# Mutating a minibinder against an McjB domain protein

The target is the microcin J25-processing protein McjB C-terminal domain-containing protein from Actinomycetes.

Target sequence: MKARATALVKPAGNTFSGLPAAFSVLVAKVLGRQSPHRIRRVLTAVSRGARPATLAEAEAAHRAVLGSSVMMAGDGCLPRSIAVALLCRLRGRWPTWHVGAQIHPFRAHSWVVAEGVAVGETGDMSRWKSLITVGSQGDPR

Starting binder sequence: MDEKEKLRKKLKKAFKKVKKYLENGFDESSVSEEELETIQDDLLYLLQHGPEEEIEEFVEEVEEEEQ

Backbone model:
């Protein structure tokens, strides 16, 4: 029968959306264990040629990563942020990937930005300073 | 030296380097390009290997040593 049955497939997207998210998370967990230099080098290379992600695209990727059964409770922000960027890349897009710090108290954190918005972050990001930025060809924010 | 002690020593060293850069206000002109890259690597290393509780311990230890 009809496209309506296909349109009723899951809130985060269709069935195939779950598989790319799971793949992105698995790759991100492996990459996140590599040396810092290798992580930066690989993400820089992977981001090449992608168009900037919109906020909606990055938020959808964020939700898909968080909903993936491969994302474990003990997994931190580093594999999560990498997975979001990689999933966007599989969809032809790239958010700006960040690693930074705040002081008082000291914290290290990794996140992604699309259209000037830190995706999936609930707090005020103004106290965070980005030290590492991997953007989609040009103007990291 | 066992693996846990080796890791802890590396984390504390990385933290001291990043902390110094933070206290200088993230001024890229105050460091060489090579030194900036090592600071970036050290921050990422801290994120990879340092649970937040251990990082807080390093903060306290470093502040005590500097007094």

Every structure and binding outcome here is a computed prediction, and none comes from measurement.

## Phenylalanine 26 to glycine

Problem: If this mutation were the only difference from the starting binder, our first baseline, would binding remain the same?

Solution: No, it is predicted to increase. The binder's Phe26 rests against target Lys129 and Leu131, whereas glycine makes a backbone hydrogen bond to Lys129. Glycine's flexibility may let this loop reach the target strand. This candidate becomes the baseline.

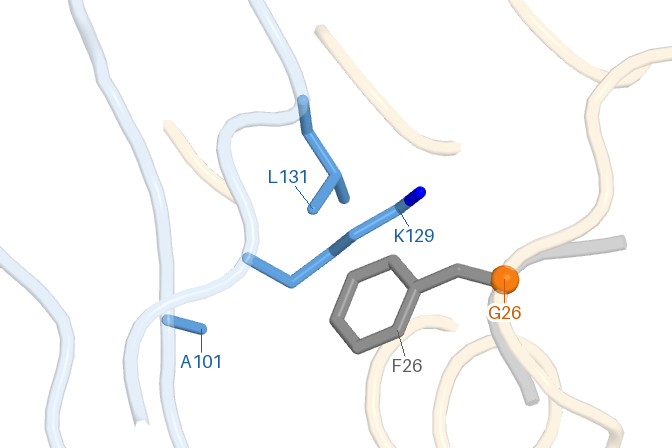
Phenylalanine 26 to glycine near target Ala101, Lys129 and Leu131, with the old side chain gray, the new residue orange and the target blue. In every panel, a dashed line is a polar contact in that particular model; the text follows the consensus of the predictions, so the two can differ.

## Aspartate 42 to serine and glutamate 60 to lysine

Problem: Is this pair likely to strengthen binding?

Solution: No, the prediction is roughly neutral. Neither binder position keeps steady contact with the target before or after, which probably explains the tolerance. The baseline stays.

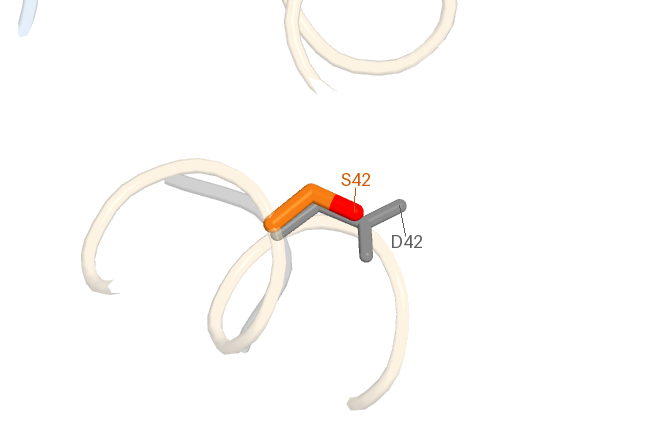
Aspartate 42 to serine, with no target residue close enough to draw.

## Phenylalanine 15 to tryptophan and leucine 44 to valine

Problem: What is the verdict on this candidate: tighter, looser or the same binding?

Solution: Looser, as modelled. Either ring at binder position 15 meets target Phe106. The binder's Leu44 reaches target Pro36, Arg40, Leu78 and Ile132, but the shorter valine keeps only Pro36. An underfilled hydrophobic patch is a plausible cause, though the mutations are not separated.

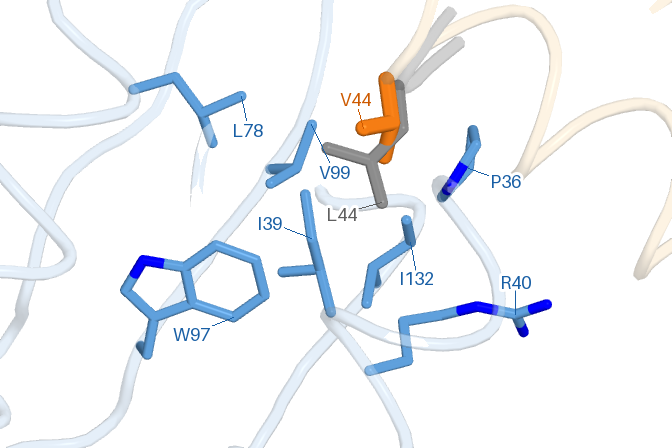
Leucine 44 to valine near target Pro36, Arg40, Leu78 and Ile132.

## Leucine 43 to tyrosine and glutamate 52 to glutamine

Problem: Might these mutations make a weaker binder?

Solution: Yes, far weaker in the prediction. The binder's Leu43 sits against target Val99, Gly100, Ala108 and Leu131. Tyrosine adds Ala101, Phe106 and a hydrogen bond to the Gly100 backbone, but binder Leu46 loses target Phe106. Binder position 52 only grazes the target either way. The larger ring may disturb neighboring packing.

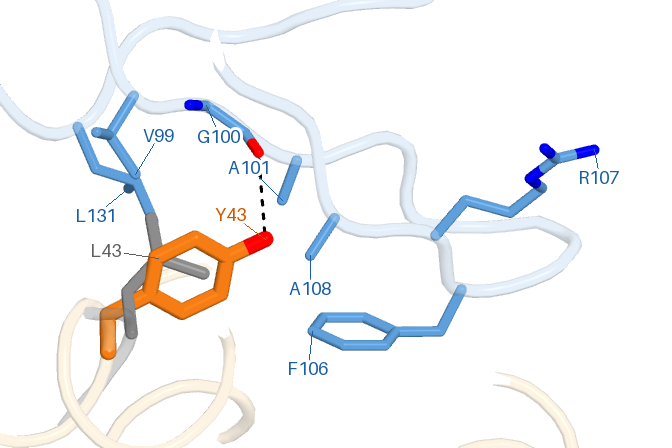
Leucine 43 to tyrosine near target Val99, Gly100, Phe106 and Leu131.

## Aspartate 41 to alanine and leucine 43 to phenylalanine

Problem: Is binding diminished in this candidate?

Solution: Yes, computed binding is greatly diminished. Alanine removes the salt bridge from binder Asp41 to target Arg40, while binder Phe43 adds target Ala101 and Phe106 to leucine's contacts. The lost charge pair, crowding by the ring, or both could be responsible.

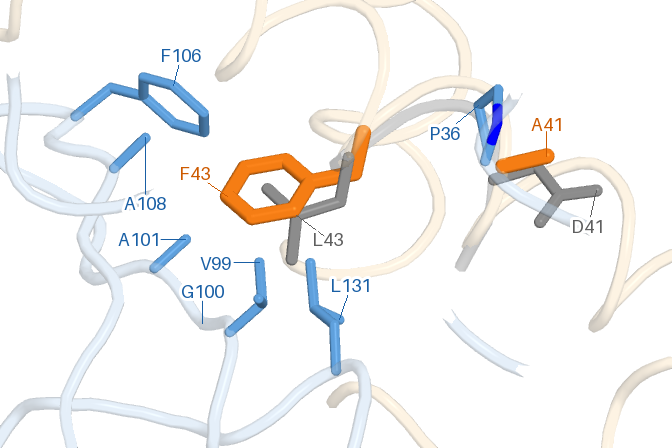
Leucine 43 to phenylalanine and aspartate 41 to alanine near target Pro36, Ala101 and Phe106.

## Phenylalanine 15 to tryptophan and leucine 43 to tryptophan

Problem: If only these tryptophans differed from the baseline, would binding remain the same?

Solution: No, it is expected to decrease. Binder Trp15 only brushes target Phe106, and binder Trp43 hydrogen-bonds to the target's Gly100 backbone but loses Val99. The bond from binder Gly26 to target Lys129 also disappears. Added bulk may unsettle the surrounding interface.

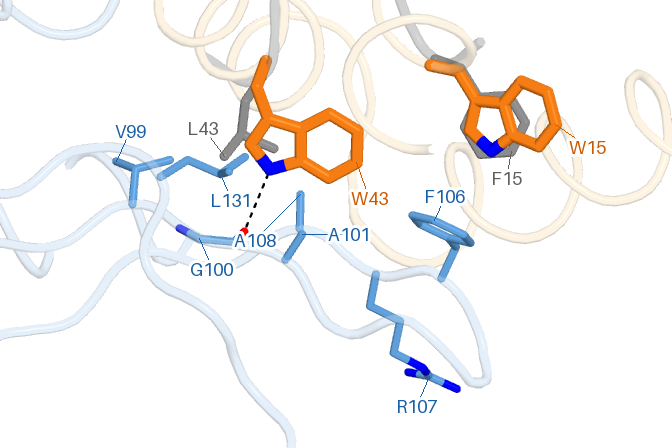
Leucine 43 and phenylalanine 15 to tryptophan near target Val99, Gly100 and Phe106.

## Leucine 47 to proline

Problem: Is proline here likely to strengthen binding?

Solution: No, it is predicted to weaken it severely. The binder's Leu47 lies against target Ala108 and His109, while proline only skims Cys77, Leu78 and Ala108. Proline lacks the backbone hydrogen that helices use for bonding, so it may also distort the binder's second helix.

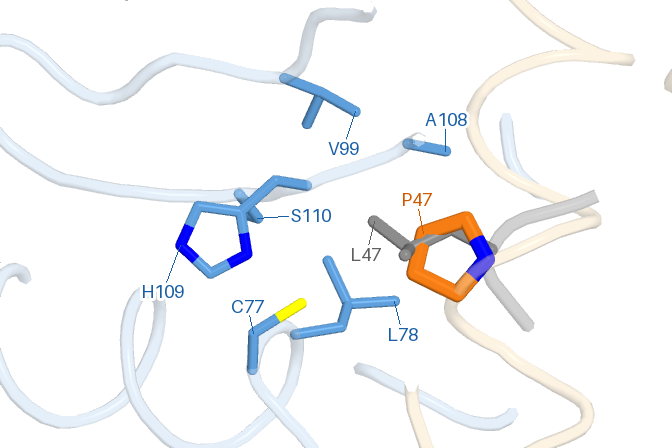
Leucine 47 to proline near target Cys77, Leu78, Ala108 and His109.

## Leucine 43 to valine and leucine 47 to lysine

Problem: Does this pair give tighter, looser or the same binding?

Solution: About the same, by prediction. Binder Val43 trades target Ala108 for Ile132. Binder Lys47 touches target Cys77, Ala108 and His109 and hydrogen-bonds to the Ala108 backbone, so its long carbon chain may stand in for leucine. Neither mutation is kept.

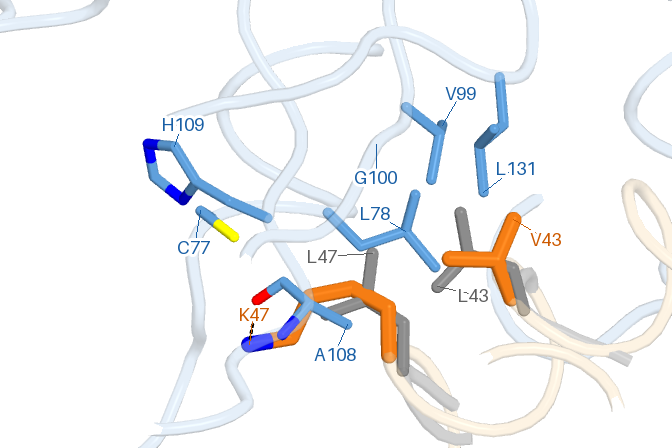
Leucine 43 to valine and leucine 47 to lysine near target Cys77, Val99, Ala108 and His109.

## Phenylalanine 15 to aspartate

Problem: Could you tell me whether this mutation makes a weaker binder?

Solution: Yes, the modelled binder is weaker. Binder Asp15 still meets target Phe106, but a small charged group is probably a poorer partner for that ring than phenylalanine. Other contacts shift too, with binder Leu43 leaving target Ala108 for Ala101 and Phe106.

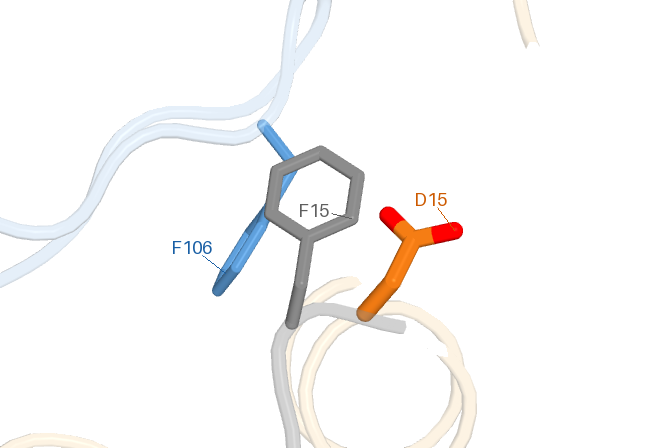
Phenylalanine 15 to aspartate beside target Phe106, with the old binder laid onto the new pose.

## Lysine 19 to valine and leucine 44 to aspartate

Problem: Do these mutations diminish binding?

Solution: Yes, predicted binding falls sharply. The candidate cannot be placed reliably on the target, so its contacts are unknown. In the baseline, binder Lys19 has no steady partner, while Leu44 occupies a largely hydrophobic patch where burying aspartate would probably be costly.

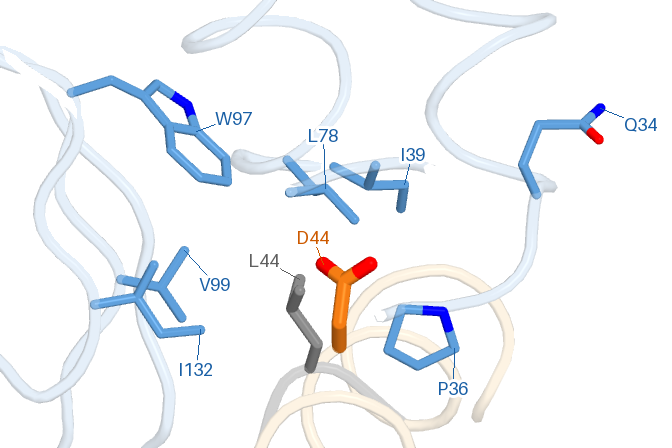
Leucine 44 to aspartate, laid onto the baseline pose near target Pro36, Leu78 and Ile132.

## Leucine 44 to aspartate and glutamine 48 to aspartate

Problem: With these aspartates as the only differences, would binding remain the same?

Solution: No, a large decrease is predicted, and no dependable bound arrangement emerges. Besides losing Leu44, the binder gives up Gln48, which hydrogen-bonds to the backbone of target Gly32 and Gln34. Shorter, negatively charged aspartate probably suits neither role.

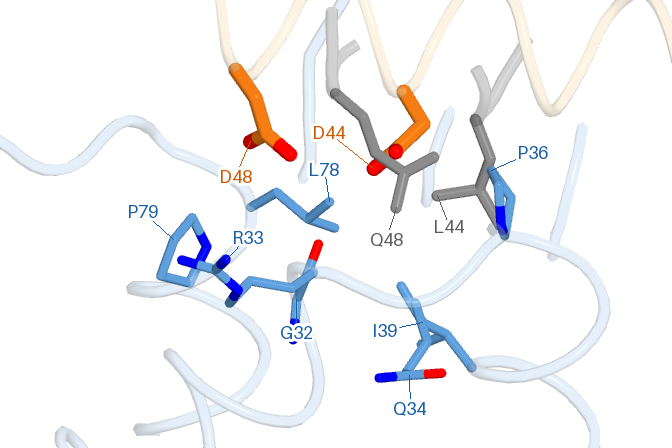
Leucine 44 and glutamine 48 to aspartate near target Gly32, Gln34, Pro36 and Leu78.

## Tyrosine 21 to threonine and glutamate 23 to tyrosine

Problem: Is this combination likely to strengthen binding?

Solution: No, it is expected to weaken it. Binder Glu23 hardly reaches target Ile103, whereas tyrosine contacts Gln102, Ile103 and Lys129 and hydrogen-bonds to the Ala101 and Arg127 backbones. However, binder position 21 loses target Leu131, and binder Gly26 loses its hydrogen bond. These losses may outweigh the gains.

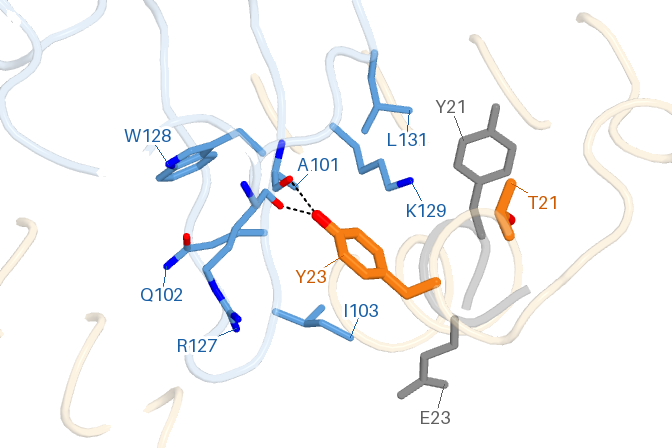
Glutamate 23 to tyrosine and tyrosine 21 to threonine near target Ala101, Arg127, Lys129 and Leu131.

## Glutamine 40 to leucine and leucine 44 to arginine

Problem: What is the verdict here: tighter, looser or the same?

Solution: Much looser in the prediction, with no trustworthy placement on the target. Leucine cannot reproduce the side-chain hydrogen bond from binder Gln40 to the target's Leu131 backbone. Binder Arg44 would bring positive charge into a hydrophobic patch beside target Arg40. Either could hurt.

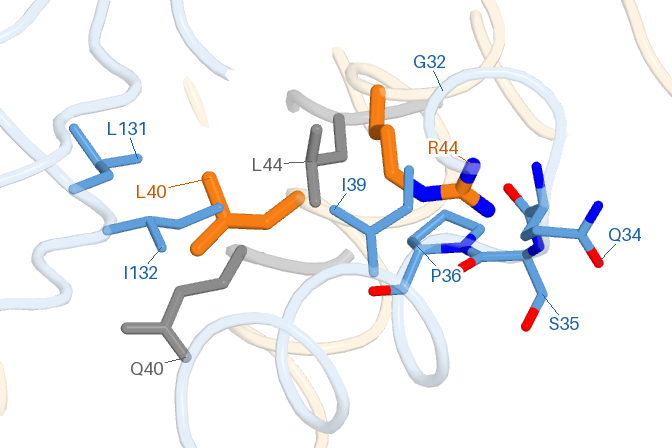
Leucine 44 to arginine and glutamine 40 to leucine, laid onto the baseline pose near target Pro36, Leu131 and Ile132.

## Leucine 47 to tryptophan

Problem: Might tryptophan at this position make a weaker binder?

Solution: Yes, much weaker as computed. It keeps leucine's contacts with target Ala108 and His109 and adds Cys77, Leu78, Val99 and Ser110, while binder Leu43 loses target Ala108. The ring may be too bulky for the helix to seat well, despite touching more residues.

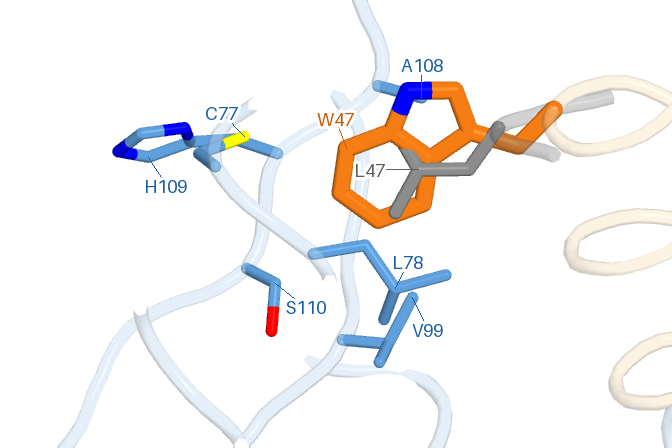
Leucine 47 to tryptophan near target Cys77, Leu78, Ala108 and Ser110.

## Lysine 19 to glutamate and leucine 46 to methionine

Problem: Is binding diminished with this pair?

Solution: No, predicted binding is essentially undiminished. Binder Met46 preserves leucine's hydrophobic contact with target Phe106, and binder Glu19 gains only a glancing touch on that residue. The baseline is unchanged.

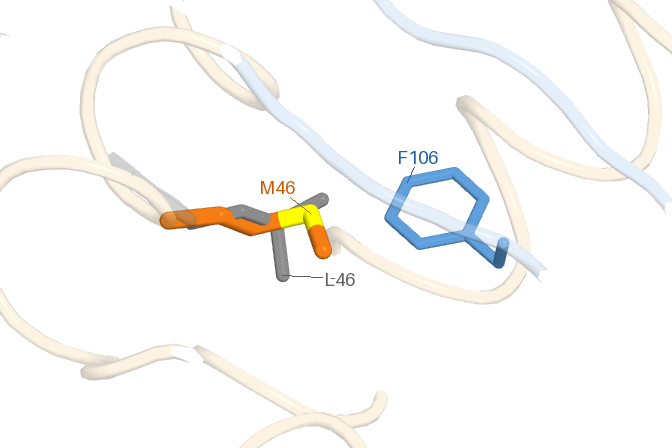
Leucine 46 to methionine beside target Phe106.

## Leucine 46 to isoleucine

Problem: If this were the only difference from the baseline, would binding remain the same?

Solution: Yes, it is predicted to stay about the same. Like leucine and methionine, isoleucine leans on target Phe106, suggesting that this position accepts several hydrophobic shapes of similar size. The baseline keeps leucine.

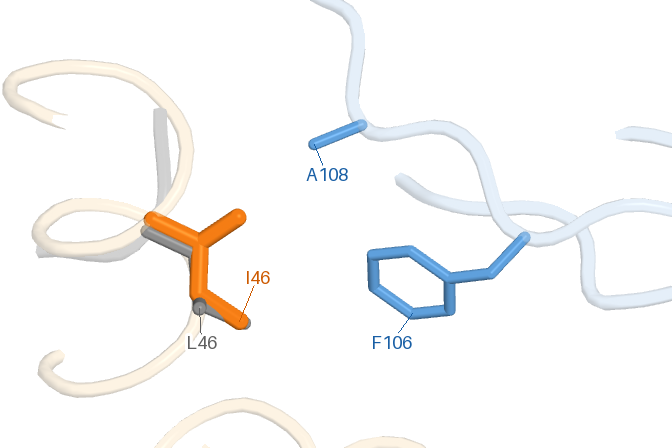
Leucine 46 to isoleucine near target Phe106 and Ala108.

## Glutamate 33 to aspartate and valine 59 to glutamate

Problem: Are these mutations likely to strengthen binding?

Solution: Yes, and the predicted gain is large. In the binder's third helix, Val59 scarcely reaches target Phe106. The longer glutamate rests against Pro105 and Phe106 and hydrogen-bonds to the Phe106 backbone. Binder position 33 has no steady contact either way, so Glu59 is the likelier contributor, although it is not tested alone. Both mutations enter the baseline.

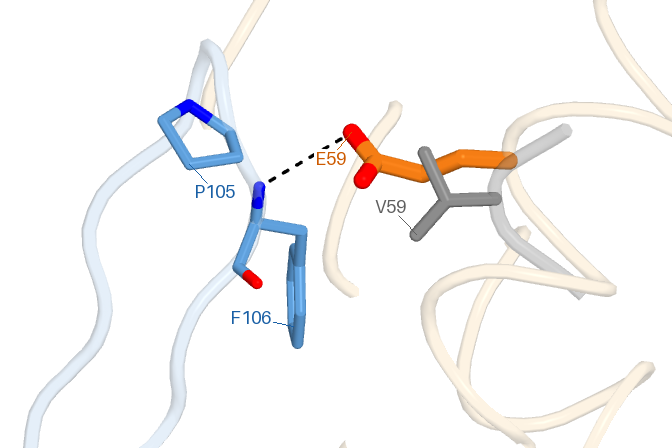
Valine 59 to glutamate beside target Pro105 and Phe106.

## Leucine 36 to tryptophan

Problem: Against the new baseline, is binding tighter, looser or the same?

Solution: Much the same, as modelled. Binder Leu36 has no steady target partner, while tryptophan reaches target Leu131. The contacts do not explain why this brings no clear benefit, and the mutation is not kept.

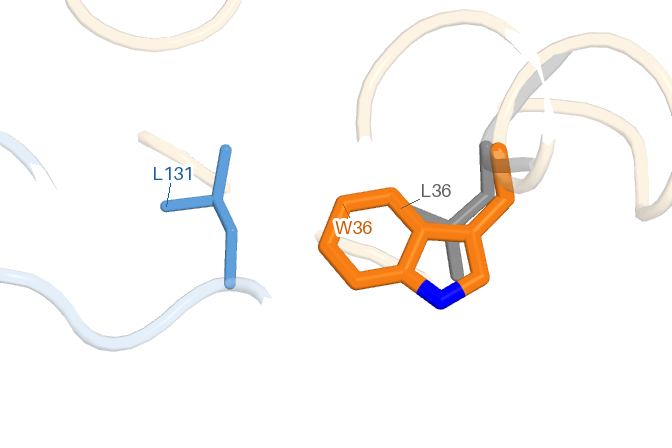
Leucine 36 to tryptophan beside target Leu131.

## What this target wants from a binder

The best design carries phenylalanine 26 to glycine, glutamate 33 to aspartate and valine 59 to glutamate. It is predicted to bind far better than the starting binder, with a confidently modelled interface.

Final binder sequence: MDEKEKLRKKLKKAFKKVKKYLENGGDESSVSDEELETIQDDLLYLLQHGPEEEIEEFEEEVEEEEQ

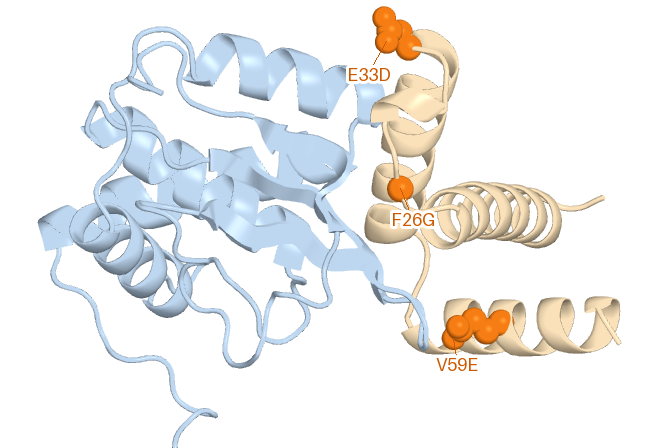
The final complex, with the target pale blue, the binder pale orange and the mutated side chains as orange spheres.

The predictions favor medium-sized aliphatic side chains at the center of the binder's second helix. Leu43 meets target Val99, Gly100, Ala108 and Leu131, Leu44 covers the patch around target Pro36, Leu78 and Ile132, and Leu47 lies by target Ala108 and His109. Valine at 43 with lysine at 47 is tolerated. Around target Phe106, the favored binder has phenylalanine at 15 and leucine, isoleucine or methionine at 46.

Both predicted improvements come with hydrogen bonds involving backbone, from binder Gly26 to target Lys129 and from binder Glu59 to target Phe106. The best binder also retains Gln40 and Gln48 for bonds to the target backbone, Tyr21 against target Leu131, and Asp41 paired with target Arg40, though none is tested alone.

The predictions disfavor proline or tryptophan at binder position 47 and aspartate at 15. They also disfavor every candidate with an aromatic ring at 43, or with valine or a charge at 44, although each includes a second mutation. At the center of this interface, fit appears to matter more than extra contacts.